Antibody variants against a bacterial DUF4404 domain-containing protein

The target is a bacterial DUF4404 domain-containing protein: MIQNTIEKIEERLKKAESLTEENKAELINLLSTLKAEIIELSNTHSEHAESITGFTELSAREATRKEKNPELMKLSLEGLAASVEGFETSHPTLVGVVNRICTALSNLGI

The starting antibody Fv, numbered sequentially along each chain, is: VH: EVQLQQSGPELVKPGASVKVSCKASGYTFTDYDIYWVKQNHGESLEWIAYIDPDIEKPFYNQKFQGKATVTLDKSSSTAFMHLNSLTSEDSAVYYCARDLPYDSFWGQGTLVTVSA VL: QAVVTQESALTTSPGETVTLTCRSSTGAITAALEANWVQEKPDHLFSGLIGVINNRFPGVPARFSGSLTGDKAVLTITGAQTEDEAIYFCALAALSSWVFGGGTKLTVL

The predicted pose of the binder on its target:
């Protein structure tokens, strides 16, 4: 389930005409790291793993949409960043990759 | 103005198949998923599937795998749902909806009646 | 297997504030992303109201708002109107599946 959603995000990014190949490669690499972190997190914090996955999908969709919605883009990135609050000490790699994804997507949409 | 126009009602015999269409207009078709929902006798709703028109990839409720097949045609901005091996339990109103979790607009529904 | 529970019926009056709730049998609703609200008016007229992160859909009156309180999703109608008489469904995402609640019949008298 989480795996299917990450694959959907990757396919959406690869097809996005508004992205440079450099931006696509960066985001796909970050998603690969995120996938590993989320799968591990799902063993102990399944609802948080689903929340992080959902906000990542929403953020990627809004960043690649042809008809932009800036307010929803902002809210989705804030939700993604908030979804890893409290994991800074126990899951530093997860928090780091989420923050890098938020930055990369923000630079594309805004 | 966003519109989802569904094909008309179907009256069919058990064992037959039907194909329901959902023509989208008023928005960029590839920006939004299309969801298919079953309403059982005017009561409960069940999610059947969704399809991402940009990557052309369907995702199914396990309950409906083998029963339903969703496809699309980007050039006509139309989504399709095929129901096979129909029984009386498949008699329902079927809806398409744009992007159920985000900015949903619903079609008018397609009544499917399976009668011997 | 998730079961989504809603009040079966509520009655209110014009101008009143009414709240509808939505609970999952499998645990807390931890993010507004997972709760969506849909209105069914007579003759199977379905309209989305509230989506991910409590986003109000275009054309939906400001009197409708979504929130997450404790372990439940809440739809609030502030200043209900007679035209708000309808059935309200919540829909939750669970493990990439979507589950609808049984719907709440709202009567406005």
């Amino acid at each position: 389930m989480i795996q299917n959603t990450i694959e959907k995000i990757e396919e959406r990014l690869k097809k996005a005409e508004s992205l440079t190949e450099e931006n696509k490669a960066e985001l796909i690499n970050l998603l690969s790291t995120l996938k590993a972190e989320i799968i591990e997190l799902s063993n102990t914090h399944s609802e948080h793993a689903e929340s992080i996955t959902g906000f990542t999908e929403l953020s990627a969709r809004e960043a690649t949409r042809k008809e932009k919605n800036p307010e929803l883009m902002k809210l989705s990135l804030e939700g993604l960043a908030a979804s890893v609050e409290g994991f800074e000490t126990s899951h530093p790699t997860l928090v780091g990759v989420v923050n890098r994804i938020c930055t990369a997507l923000s630079n594309l949409g805004i | 103005e966003v519109q989802l126009q569904q094909s008309g009602p179907e009256l069919v015999k058990p064992g037959a198949s039907v194909k329901v269409s959902c023509k989208a207009s008023g928005y960029t078709f590839t920006d939004y998923d299309i969801y298919w929902v079953k309403q059982n006798h005017g009561e409960s709703l069940e999610w059947i599937a969704y399809i991402d028109p940009d990557i052309e990839k369907p995702f199914y409720n396990q309950k409906f795998q083998g029963k339903a097949t969703v496809t699309l045609d980007k050039s006509s901005s139309t989504a399709f749902m095929h129901l096979n091996s129909l029984t009386s339990e498949d008699s329902a109103v079927y809806y398409c909806a744009r992007d159920l979790p985000y900015d949903s607009f619903w079609g008018q529904g397609t009544l499917v009646t399976v009668s011997a | 297997q998730a079961v989504v529970t809603q009040e079966s019926a509520l009655t209110t009056s014009p101008g009143e504030t009414v709240t509808l709730t939505c609970r999952s049998s499998t645990g807390a609703i931890t993010a507004a992303l997972e709760a969506n609200w849909v209105q069914e008016k007579p003759d199977h007229l379905f309209s989305g109201l509230i989506g991910v992160i409590n986003n109000r859909f275009p054309g939906v009156p400001a009197r409708f708002s979504g929130s997450l309180t404790g372990d439940k999703a809440v739809l609030t109608i502030t200043g209900a109107q007679t035209e708000d008489e309808a059935i309200y469904f919540c829909a939750l995402a669970a493990l990439s599946s979507w589950v609808f609640g049984g719907g709440t019949k709202l009567t406005v008298l």

Nothing here has been assayed; all structures and effects on binding are a model's predictions.

The first design examines heavy P101Y and Y102R with light A32G. Predicted binding is enhanced. In heavy CDR3, Tyr101 lies against target Leu58, where proline made no stable contact. Arg102 trades tyrosine's packing against target Glu62 and Leu72 for a Glu62 salt bridge and contact with Leu58, despite nearby target Arg61 and Arg65. Light Gly32 only grazes the target. Covering Leu58 and pairing with Glu62 may outweigh the lost salt bridge between heavy Asp99 and Arg61. This becomes the parent sequence.

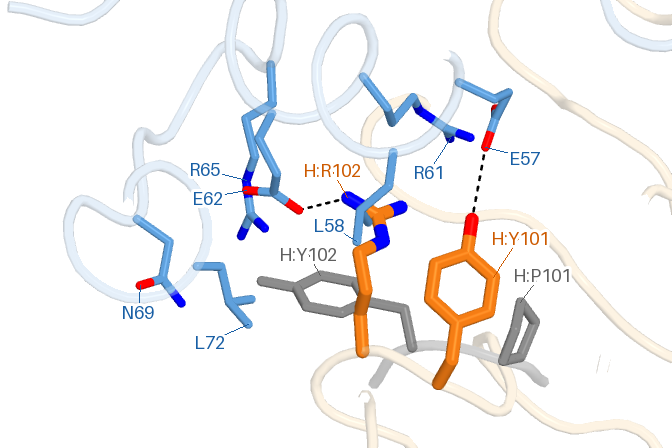
Heavy Y102R and P101Y near target Leu58 and Glu62, with old side chains gray, new ones orange and target residues blue. Here and below, any dashes link polar atoms that lie close in one sampled model; the text goes by what most predictions agree on, which may be fewer bonds.

Per the model, binding after light E34G and I53L moves upward relative to the parent sequence. Position 34 makes no stable contact before or after. In light CDR2, Leu53 meets target Phe55 and Leu75, which isoleucine did not steadily reach in the parent, suggesting a better fit to this hydrophobic patch. Both changes are carried forward.

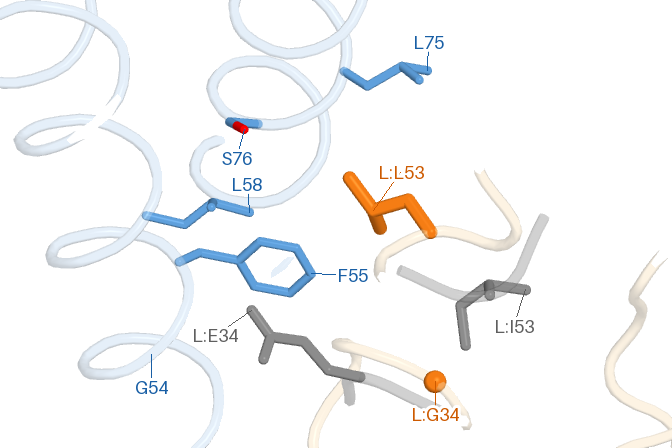
Light I53L and E34G with target Phe55, Leu58 and Leu75.

Where heavy D52L and light L33I and L53Y are made, predicted affinity slips. In heavy CDR2, Asp52 forms salt bridges with target Lys8, Arg12 and Arg61; leucine touches the first two but cannot offset their charge. Both light changes preserve their contacts, and Tyr53 adds target Ser76, so the lost salt bridges are the likeliest cause. The parent stays.

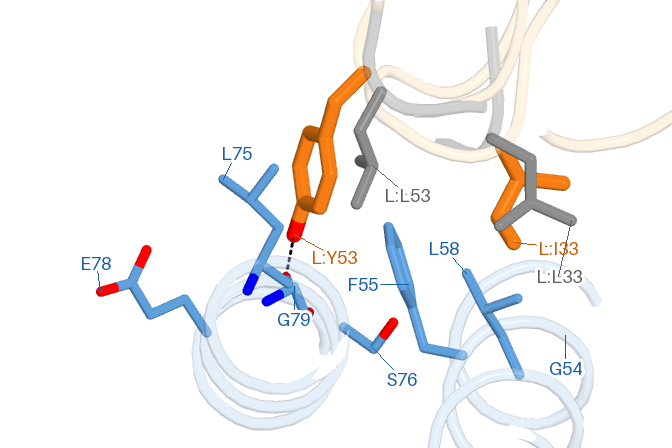
Light L53Y and L33I with target Gly54, Phe55, Leu75 and Ser76.

Next, heavy T28Y is examined with light A31Q and G32L. Modelled binding is essentially unaffected. Heavy Tyr28 extends threonine's contact with target Lys66 to Glu67. In light CDR1, Leu32 rests on target Ser51, but position 31 loses its backbone hydrogen bond to that serine. Gains and losses may cancel, and the parent is retained.

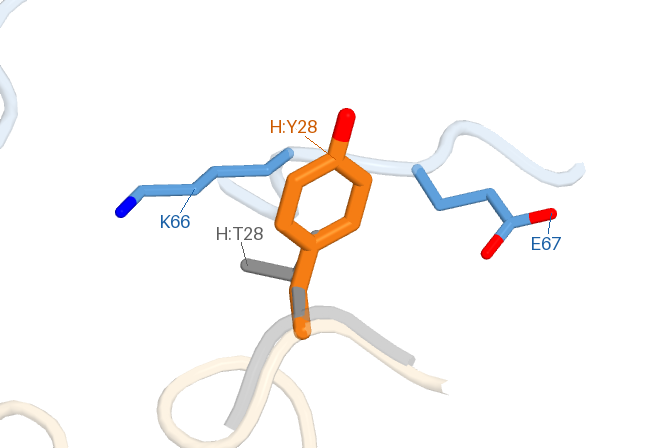
Heavy T28Y beside target Lys66 and Glu67.

After heavy D52Q and light G32H, L95K and S96R, computed binding moves sharply downward, and the changes are dropped. The model cannot place this antibody reliably, so new contacts are unknown. Glutamine removes the charge of heavy Asp52, while lysine puts a charge where Leu95, in light CDR3, lay against target Ile2, Glu50 and Thr53. Either could contribute.

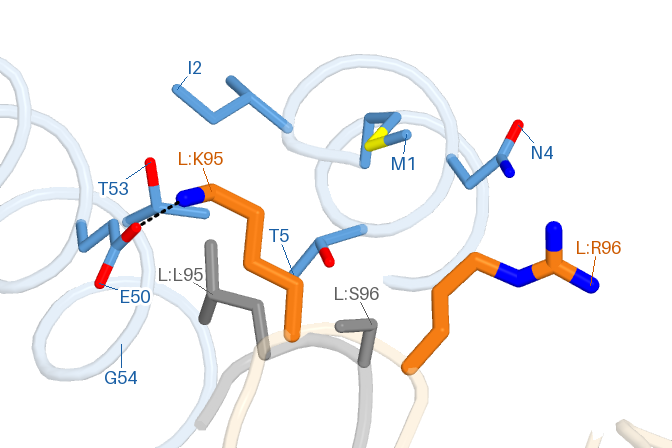
Light L95K and S96R near target Met1, Ile2, Glu50 and Thr53.

With heavy D31Y, D52R and D103L, expected affinity falls steeply, and the parent stands. No dependable complex emerges. In heavy CDR1, Asp31 had hydrogen-bonded to the backbone of target Lys66 and Glu67, an arrangement that a bulky ring may not suit. Arg52 would bring positive charge into the target's basic cluster, while Asp103 had only brushed target Asn69.

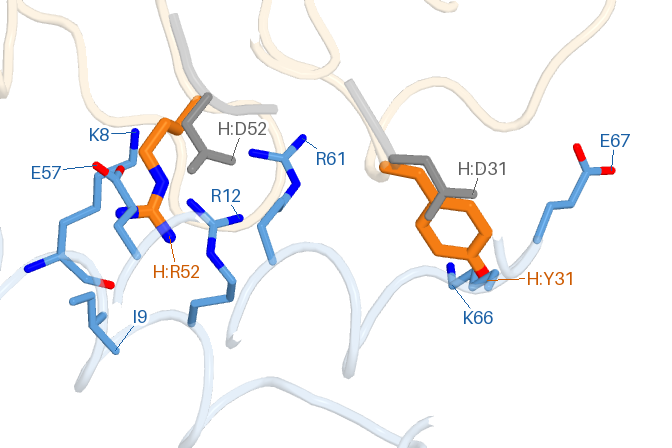
Heavy D31Y and D52R, laid onto the earlier design's pose, near target Lys8, Arg12, Arg61 and Lys66.

Here heavy D31N, Y32E and D54E are examined. Predicted binding is diminished. Glu32 and Glu54 form salt bridges with target Arg65 and Arg12, respectively. However, Asn31 loses the bonds to the backbone of target Lys66 and Glu67, the Tyr32 ring no longer covers Arg65, and heavy Asp52 parts from target Arg61. New charge pairs apparently do not repay these losses, and none of the changes is kept.

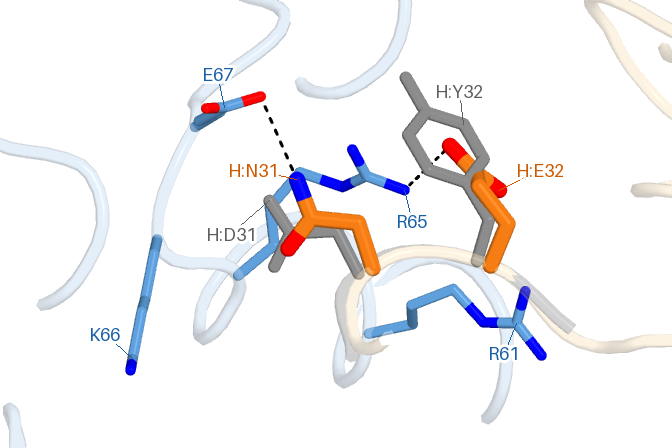
Heavy D31N and Y32E with target Arg65, Lys66 and Glu67.

Per the model, binding after heavy D31E and D33M with light G32S and L95K drops far below that of the parent, which is retained. The binding geometry is uncertain. Methionine cannot replace the salt bridge from heavy Asp33 to target Arg61, glutamate may be too long for the hydrogen bonds of heavy Asp31, and light Leu95 again gives way to a charge.

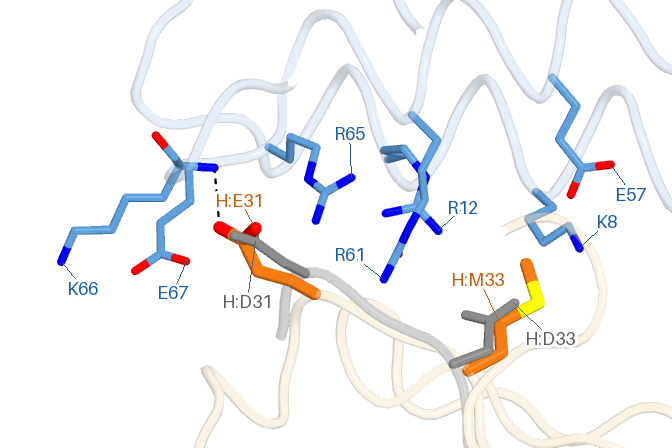
Heavy D31E and D33M near target Arg61, Arg65 and Lys66.

Where heavy D31N, F59Y and Y101R are made, modelled affinity declines. Asn31 touches target Arg65 but again lacks aspartate's bonds to the neighbouring backbone, perhaps because its amide is a weaker acceptor than a carboxylate. Arg101 keeps the contact with target Leu58. Tyr59 meets target Lys8 more lightly than phenylalanine did, and heavy Tyr50 loses its hydrogen bond to that lysine. The parent is unchanged.

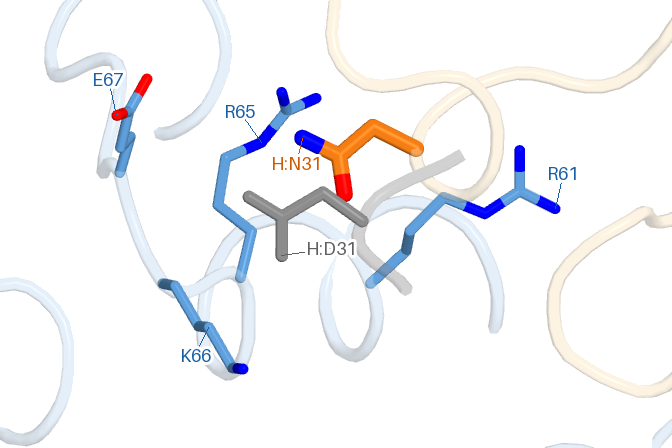
Heavy D31N beside target Arg65, Lys66 and Glu67.

The next design examines heavy Y32R and D54N with light L53I. Computed binding is weakened, and the antibody shifts on the target. Heavy Arg32 pairs with target Glu67 but may repel Arg65, which tyrosine had both covered and hydrogen-bonded. Heavy Asn54 loses a backbone hydrogen bond to target Lys15, and light Ile53 loses hold of target Phe55 and Leu75. The design is set aside.

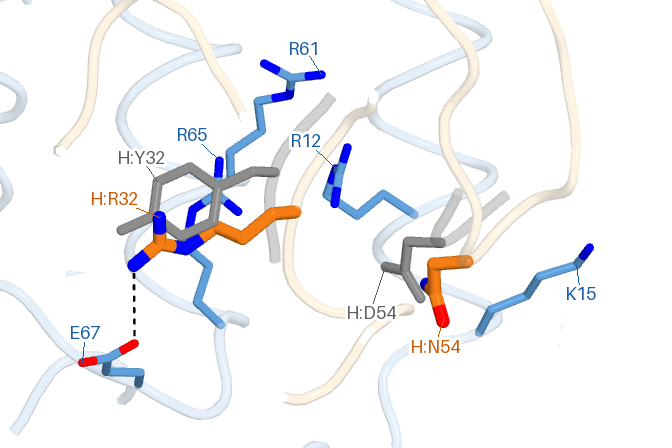
Heavy Y32R and D54N with target Arg12, Lys15, Arg65 and Glu67.

After heavy D31S, Y50F and D54H with light G32N, predicted binding moves far downward, leaving the parent in place. No trustworthy structure is obtained. Phe50 lacks the hydroxyl that bonded to target Lys8, and Ser31 lacks the carboxylate that faced the loop around target Lys66, but the contributions cannot be separated.

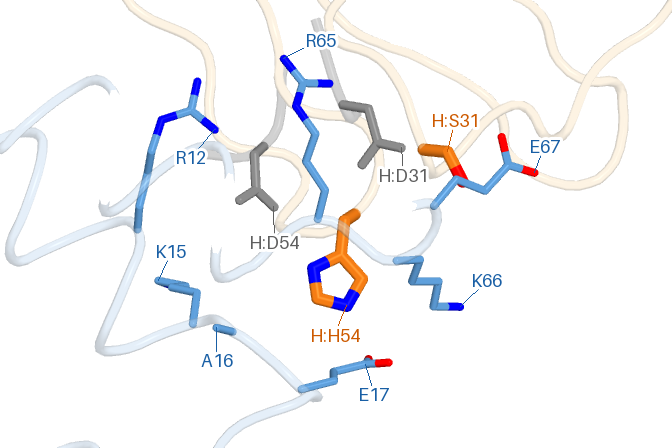
Heavy D31S and D54H near target Arg12, Lys15, Lys66 and Glu67.

With light L33G, L95G, S96N and S97I, expected affinity slips. The glycines give up leucine's packing against target Gly54 and Phe55 at position 33, and against target Ile2, Glu50 and Thr53 at position 95. A hydrogen bond from Asn96 to target Thr5 and contact between Ile97 and target Met1 seem insufficient compensation. The parent stays.

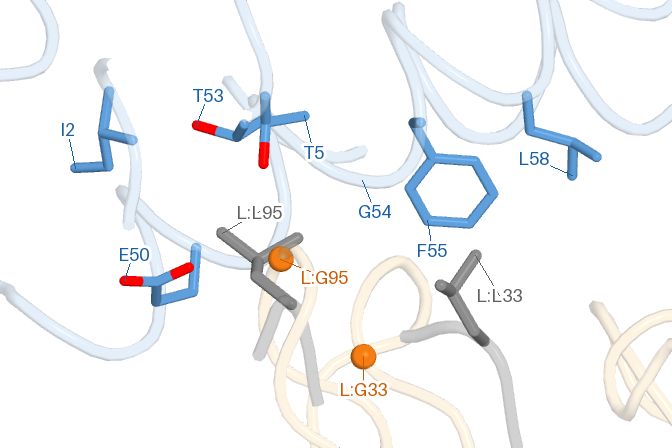
Light L95G and L33G with target Ile2, Glu50, Thr53 and Phe55.

Here heavy D54L and F59Q are examined with light T30N and L33G. Predicted binding is enhanced. Heavy Leu54 exchanges the backbone bond to target Lys15 for packing against target Arg12, whose long side chain offers nonpolar surface. This is the most plausible gain, since heavy Gln59 and light Asn30 only skim the target and light Gly33 makes no stable contact. Tolerance of Gly33 suggests that losing light Leu95 mattered more in the preceding design. This becomes the parent sequence.

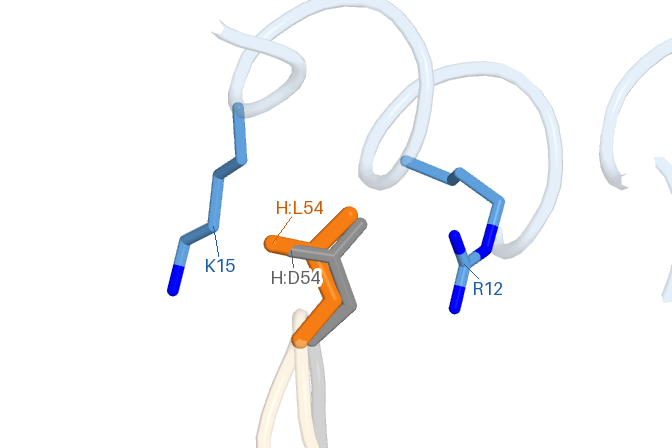
Heavy D54L beside target Arg12 and Lys15.

Per the model, binding after heavy L54F and light A31L and N55L moves upward. The larger heavy Phe54 reaches beyond target Arg12 to Lys15 and Ala16. Two light positions that lacked stable contacts now engage: Leu31 rests against target Glu47 and His48, with a backbone hydrogen bond to Ser51, and Leu55 meets target Leu75. Each may help by burying more surface, and all are carried forward.

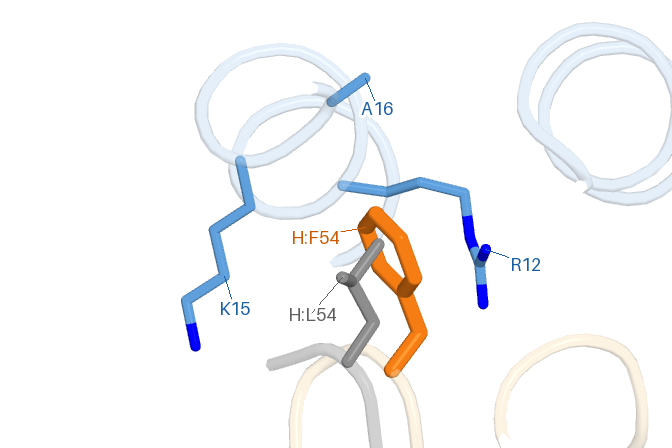
Heavy L54F with target Arg12, Lys15 and Ala16.

Where heavy D31Y, Y50W and D52R are made, computed affinity falls sharply, and the parent is kept. The model finds no reliable placement. Arg52 reverses the charge that paired with target Arg12 and Arg61, and larger rings may disrupt the hydrogen bonds that Asp31 and Tyr50 made.

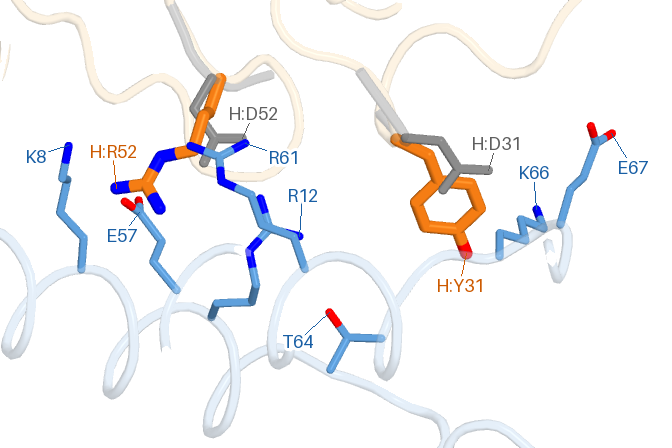
Heavy D31Y and D52R, laid onto the earlier design's pose, near target Arg12, Arg61, Lys66 and Glu67.

Heavy D33Q, F54E and R102W are examined next. Modelled binding is greatly diminished. Trp102 spreads over target Leu58, Leu72, Leu75 and Ser76, but its link to Glu62 becomes a hydrogen bond instead of a salt bridge. Gln33 and heavy Asp52 both lose salt bridges to target Arg61, although heavy Asp99 gains one. Glu54 pairs with target Lys66 but leaves Lys15 and Ala16. Broader packing at position 102 apparently cannot offset these losses, and the parent stands.

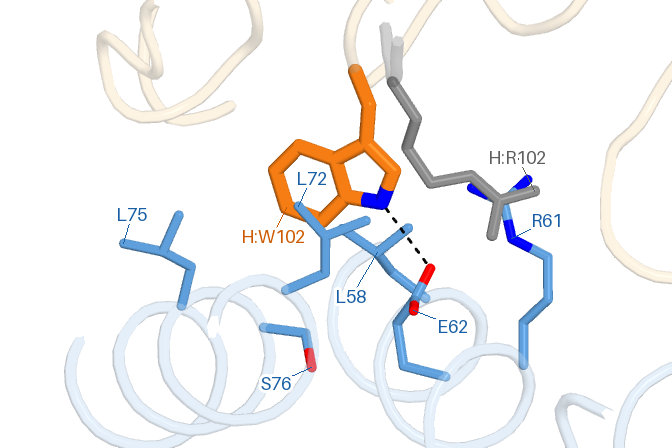
Heavy R102W with target Leu58, Glu62, Leu72 and Leu75.

The best design overall is the one that introduced heavy L54F with light A31L and N55L. It is predicted to bind far better than the starting antibody, through a confidently modelled interface.

Its sequence is: VH: EVQLQQSGPELVKPGASVKVSCKASGYTFTDYDIYWVKQNHGESLEWIAYIDPFIEKPQYNQKFQGKATVTLDKSSSTAFMHLNSLTSEDSAVYYCARDLYRDSFWGQGTLVTVSA VL: QAVVTQESALTTSPGETVTLTCRSSTGAINLGGGANWVQEKPDHLFSGLIGVLNLRFPGVPARFSGSLTGDKAVLTITGAQTEDEAIYFCALAALSSWVFGGGTKLTVL

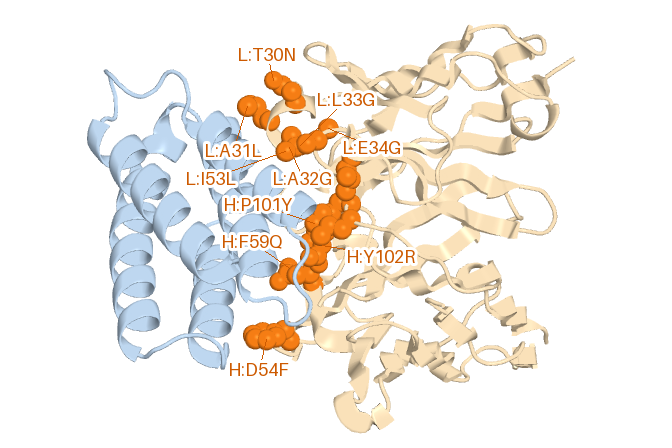
The final complex, with the target pale blue, the antibody pale orange and side chains that differ from the start as orange spheres.

Against this target, the predictions favor a heavy chain with a charged, polar core: Asp33 and Asp52 facing target Arg61 and Arg12, Tyr50 bonded to target Lys8, Lys57 paired with target Glu11, and Arg102 with target Glu62. Heavy Asp31 and Tyr32 hold the target loop from Arg65 to Glu67. Around this core they favor nonpolar surface: heavy Phe54 over target Arg12 to Ala16, heavy Tyr101 on target Leu58, light Leu53 and Leu55 at the patch formed by target Phe55 and Leu75, light Leu31 near target His48, and light Leu95 at the target's amino terminus. They disfavor replacing heavy Asp31, Asp33, Tyr50 or Asp52, placing a charge at heavy 32, and putting lysine or glycine at light 95. Because every design combines several changes, these preferences for individual positions remain inferences.